Shaping a helical minibinder against an NTF2 fold protein

An aspartate sits beside a glutamate on a helix of our target, forming an acidic spot between greasy side chains and lysines. The target is an NTF2 fold domain-containing protein from Chitinophagaceae.

Target sequence: MVLFACGIINLNCGNHPDKNQKLVNSDSLNVLEKAKVISIAEDIAIKKYGAIIKGELPLKAQLIGDSIWIVEGSLPKGSDGGTVYIELRRSDHKIVRITHSK

Starting binder: DDFEFLREVIQNAGFSEREQKRAYQRLQIFQRISEILEELKYEALEEEEEEEEEVEYYFRRLYRSMFIAFLDYLKELLRKNQ

Predicted structure:
Amino acid sequence: MVLFACGIINLNCGNHPDKNQKLVNSDSLNVLEKAKVISIAEDIAIKKYGAIIKGELPLKAQLIGDSIWIVEGSLPKGSDGGTVYIELRRSDHKIVRITHSK
Amino acid sequence: DDFEFLREVIQNAGFSEREQKRAYQRLQIFQRISEILEELKYEALEEEEEEEEEVEYYFRRLYRSMFIAFLDYLKELLRKNQ
Repeated sequence: MVLFACGIINLNCGNHPDKNQKLVNSDSLNVLEKAKVISIAEDIAIKKYGAIIKGELPLKAQLIGDSIWIVEGSLPKGSDGGTVYIELRRSDHKIVRITHSK
Repeated sequence: DDFEFLREVIQNAGFSEREQKRAYQRLQIFQRISEILEELKYEALEEEEEEEEEVEYYFRRLYRSMFIAFLDYLKELLRKNQ
């Protein structure tokens, strides 16, 4: 099998490494910040919504305007509900907004 | 897997050999503590008739606290090397 540059996103269901995400040779600080934000958001989501969040892992994070992290759950195939949606302020990780369903 | 992710960061973050060795040693300790926490969680689940959700939640938070602390450690190490 040809080894593509695949990175593993810590997914419950992924079994192929996929290196399309940022690698070390770009900016390790950004990788660490994203991982921290996802971990914080996961804790917040599970505390607020309980075990249903486990079915929406992994959470995905993206930075908007250098100031707000948007963190969303993953939609399983055939999803009939929404996923968790969280806005965290980048500076202190306080919750700006949290909803489930949309 | 969290530990594979952390190993990849340590390997590729551009740390000096001394920093990298120290970070791997800390990661090994964190991994061992995580294993011990898992054992303690199962002992608590067997021993206690408390709600399993509460026990699992407490151990999950302990793990996350350590994971975040390790991320903070790596971030500080990177910032010192800029």

The 82-residue binder lays its third helix along this surface, with help from its first. Each round tests a mutation on the working design, the best so far. All structures and outcomes here are computed, and no experiment has confirmed them.

Problem, round 1: The binder's L78 rests against the target's S28 and L29. What does L78→W do?

Solution: It is strongly disfavored by the calculation. No reliable binding pose emerges, perhaps because the large indole ring cannot fit where leucine sits.

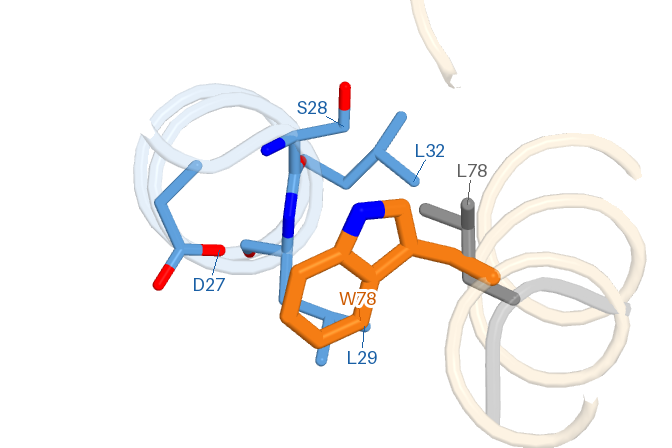
L78→W laid onto the earlier pose near target S28, L29 and L32, with the old side chain gray, the new one orange and target residues blue. These views use one predicted model apiece and draw its polar contacts as dashes; the text counts only contacts that most of the models share.

Problem, round 2: E8, on the binder's first helix, has no lasting contact with the target. How does E8→F fare?

Solution: The calculation is indifferent. The ring reaches the target's L23, but this contact outside the main site seems to add little.

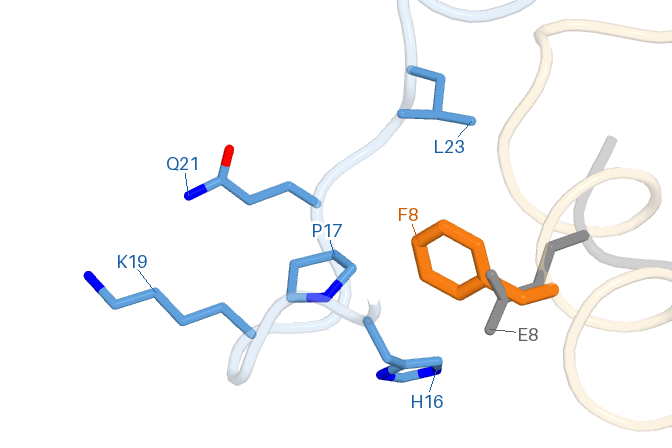
E8→F near target Q21 and L23.

Problem, round 3: Back at the binder's L78, against target S28 and L29, what about L78→I?

Solution: The calculation favors it, and it enters the working design. Isoleucine keeps both neighbors and also reaches the target's N25. It is the same size as leucine but branches closer to the backbone, so the gain probably comes from shape.

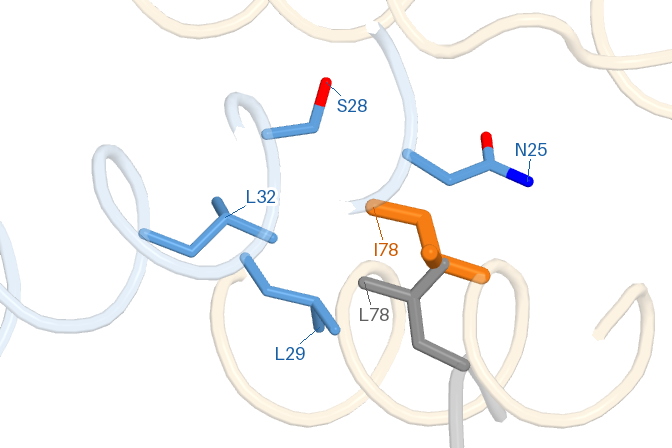
L78→I with target N25, S28 and L29.

Problem, round 4: The binder's K75 touches target L29 and lies near the like charge of target K36. What comes of K75→M?

Solution: This mutation is favored and carried forward. Methionine lies against the target's L29, L32 and E33. It likely helps both by removing repulsion and by covering the leucines with a flexible, nonpolar chain.

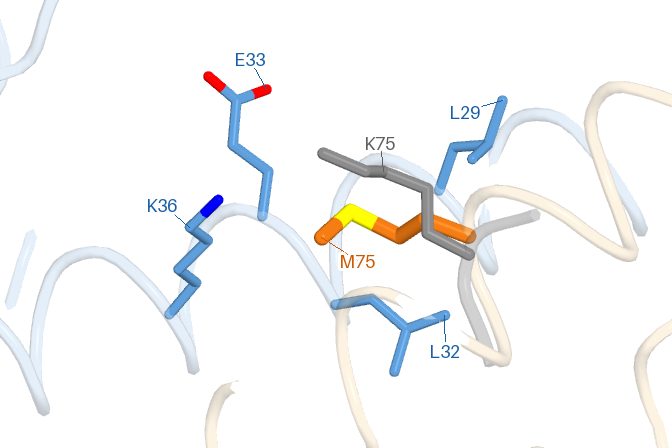
K75→M among target L29, L32, E33 and K36.

Problem, round 5: The binder's L71 sits on target A35 and K36. How does L71→I compare?

Solution: It comes out about even, so leucine stays. Isoleucine holds the same neighbors and adds target L32, suggesting that either shape serves here.

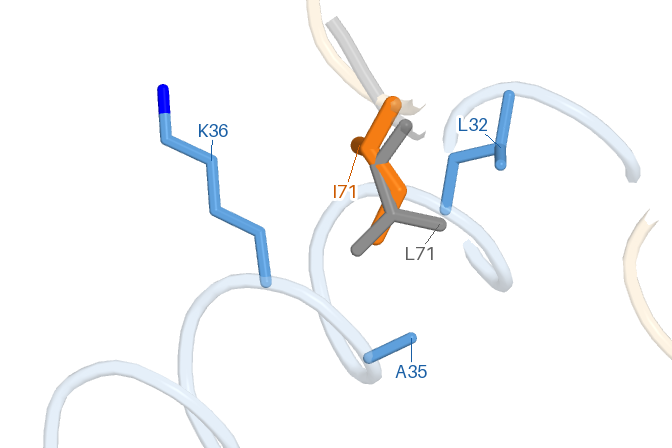
L71→I with target L32, A35 and K36.

Problem, round 6: The binder's R60 leans on target I46. What happens with R60→F?

Solution: The calculation has no preference. The ring finds no stable partner. Elsewhere, binder R61 pairs with target D43, binder V9 and N12 reach target S28 and Q21, and binder F5 leaves target L32, all without net benefit.

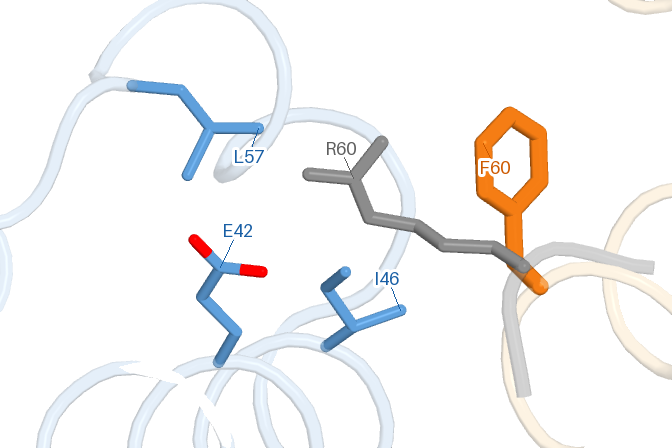
R60→F near target E42, I46 and L57.

Problem, round 7: The binder's R61 pairs with target D43 in the starting model but has no consistent partner in the working design. What does R61→I do?

Solution: Little changes. Isoleucine touches D43, but a nonpolar group presumably has little to offer a carboxylate.

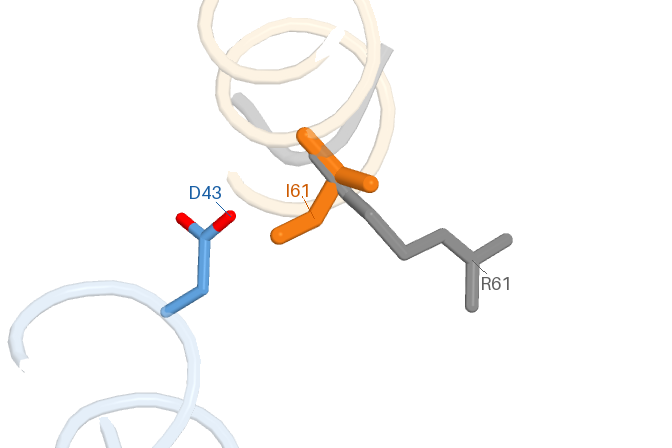
R61→I beside target D43.

Problem, round 8: The binder's R64 lies against target E42 and D43, forming salt bridges with both. What is the effect of R64→S?

Solution: Serine is favored by the calculation and joins the working design. It hydrogen bonds to D43, while binder Y57 gains a hydrogen bond to that residue's backbone and binder R61 settles against it. A smaller side chain may let the helices sit together more comfortably, outweighing the lost salt bridges.

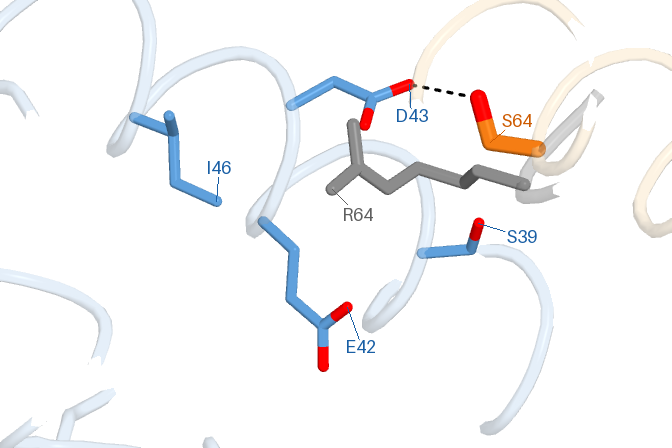
R64→S facing target S39, E42, D43 and I46.

Problem, round 9: The binder's F5 covers target V31, L32 and A35. How does F5→M do?

Solution: The result is level, and phenylalanine remains. Methionine keeps only V31, and some contacts along the binder's third helix drop away. New ones, including backbone hydrogen bonds from binder N12 and A13 to target Q21, may compensate.

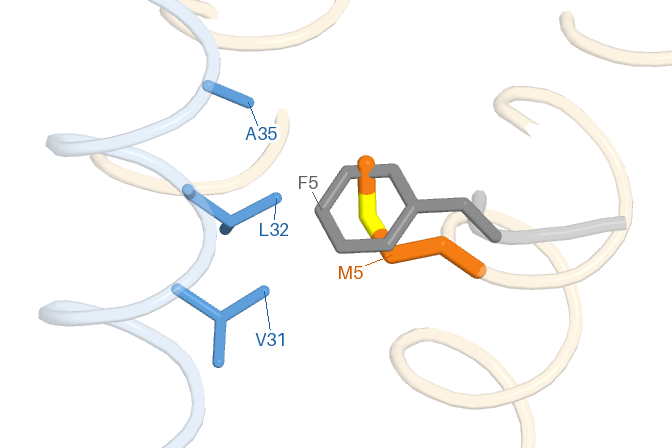
F5→M by target V31, L32 and A35.

Problem, round 10: The binder's R79 touches target L29. What follows from R79→N?

Solution: The calculation treats the two alike. Asparagine also touches L29, so this contact apparently needs neither arginine's length nor its charge.

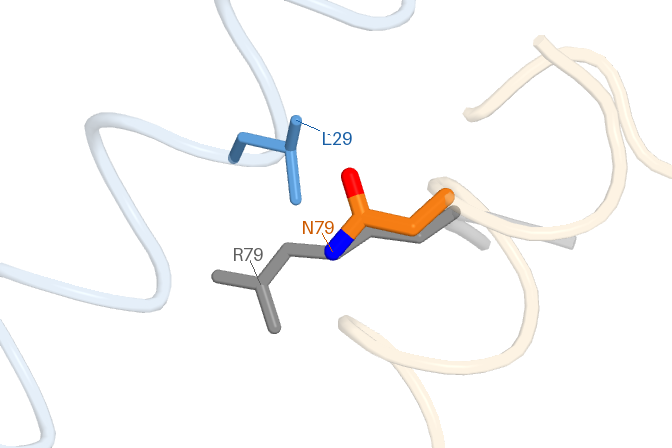
R79→N next to target L29.

Problem, round 11: The binder's E56 forms a salt bridge with target K54. What does E56→Q change?

Solution: It is neither favored nor disfavored. Glutamine hydrogen bonds to the same lysine, and a neutral polar partner seems to suffice.

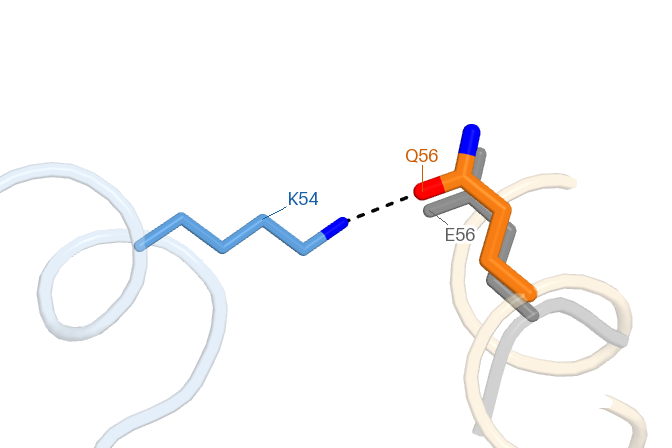
E56→Q with target K54.

Problem, round 12: The binder's R60 now forms salt bridges with target E42 and D43 while touching I46. What about R60→D?

Solution: Reversing the charge makes no real difference. Aspartate pairs with target K54 instead, which may offset the loss. Binder M75 also reaches target K36, while binder Y57 and F67 let go of the D43 backbone and S39 on the target.

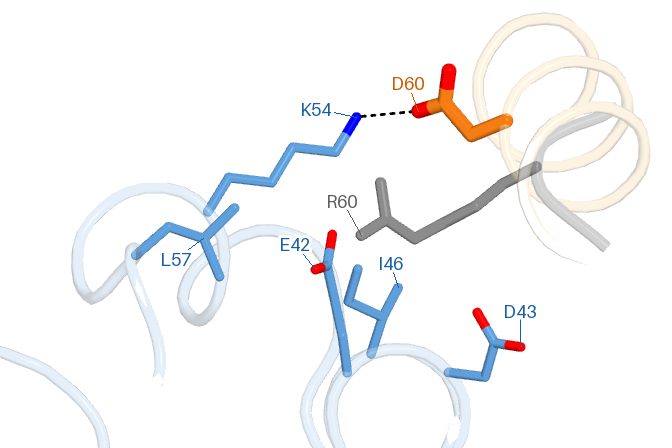
R60→D among target E42, D43, I46 and K54.

Problem, round 13: The binder's I68 contacts target K36 and S39. How does I68→V fare?

Solution: It is a draw. The shorter valine keeps K36 and loses S39, suggesting that this extra reach matters little.

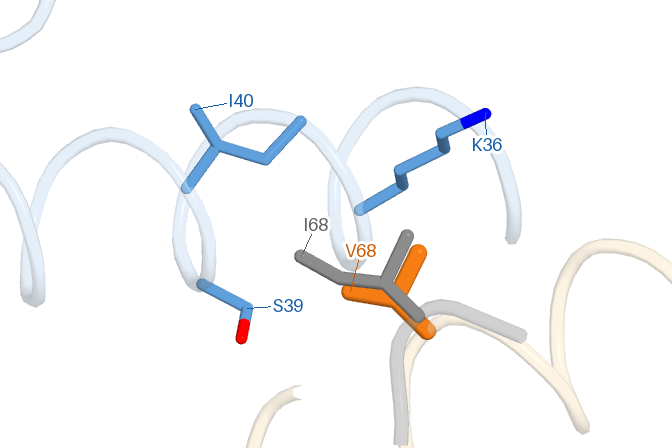
I68→V near target K36, S39 and I40.

Problem, round 14: With serine at binder position 64, and R60 still engaging target E42, D43 and I46, what does R60→F do?

Solution: Again the calculation leans neither way. This time the ring lies against all three residues, without the salt bridges. Among other shifts, binder S64 loses its hydrogen bond to D43, and binder Y57 bonds to that aspartate's side chain instead of its backbone. The polar contacts here appear interchangeable.

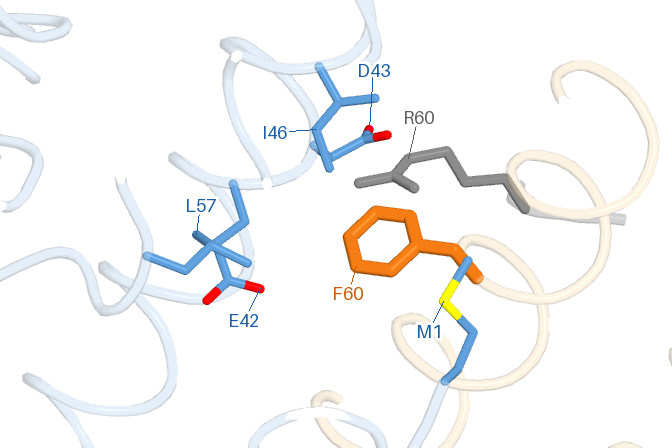
R60→F with target E42, D43 and I46.

Problem, round 15: The binder's F67 rests on target S39. What is the result of F67→V?

Solution: The calculation disfavors it, so phenylalanine stays. The pose shifts, valine meets target I9, and binder Y57 loses its bond to the backbone of target D43. The large ring may help seat the helix in a way valine cannot.

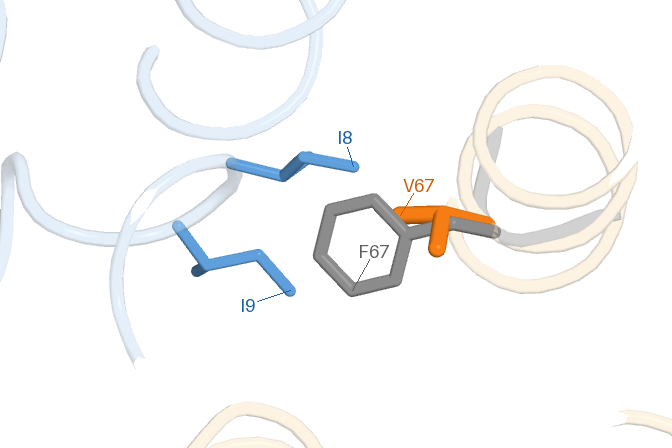
F67→V near target I8 and I9, with the old binder laid onto the new pose.

Problem, round 16: The binder's R61 now lies against target D43. What does R61→A do?

Solution: The design holds its ground. Alanine makes no lasting contact, and binder Y57 again loses its bond to the D43 backbone, so neither interaction looks essential.

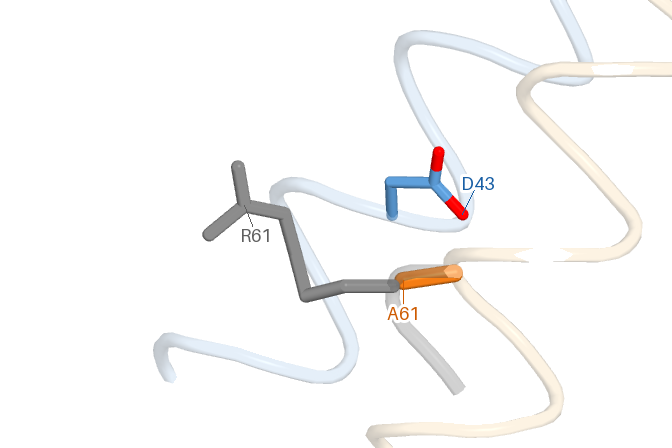
R61→A near target D43.

Problem, round 17: The binder's R79 still touches target L29. How does R79→F compare?

Solution: No preference emerges. Phenylalanine touches L29 just as arginine and asparagine do, which suggests a tolerant position at the rim of the interface.

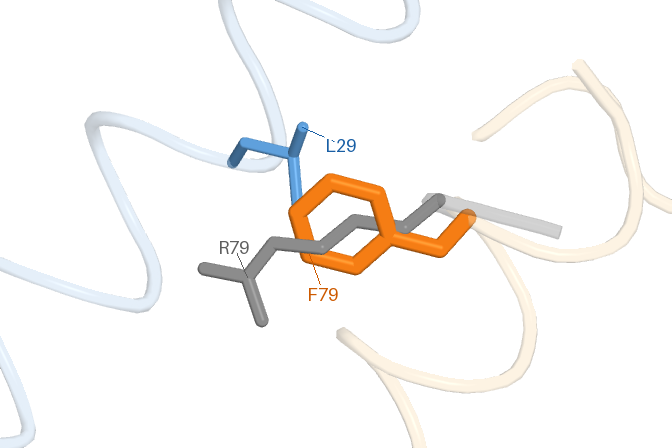
R79→F next to target L29.

The best design overall carries L78→I + K75→M + R64→S. The calculation favors it over the start by a wide margin and models its interface with confidence.

Final binder: DDFEFLREVIQNAGFSEREQKRAYQRLQIFQRISEILEELKYEALEEEEEEEEEVEYYFRRLYSSMFIAFLDYLMELIRKNQ

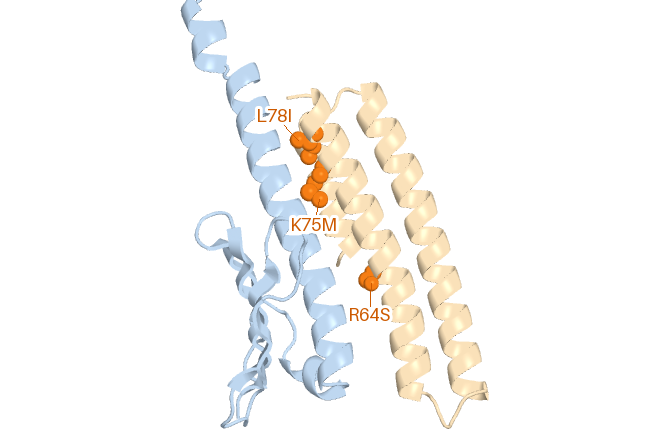
The final complex, with the target pale blue, the binder pale orange and the side chains that differ from the start as orange spheres.

What does this target want? The predictions favor nonpolar coverage of its helical face from L29 through L32 and A35 to S39. On the binder, that means a compact, branched isoleucine at 78, an uncharged methionine at 75 and a large phenylalanine at 67. The binder's F5, V9, I68, L71 and L74 complete the surface, with similar nonpolar side chains tolerated at 5, 68 and 71, while its D72 pairs with target K36.

Opposite the target's E42 and D43, the predictions favor a small, polar serine at binder position 64 over arginine, despite arginine's complementary charge. Binder positions 8, 56, 60, 61 and 79 accept the substitutions tried without predicted gain, so a new contact alone is a weak reason to mutate. The choices to avoid are tryptophan's bulk at 78, a small side chain like valine at 67, and a positive charge at 75 beside the target's K36.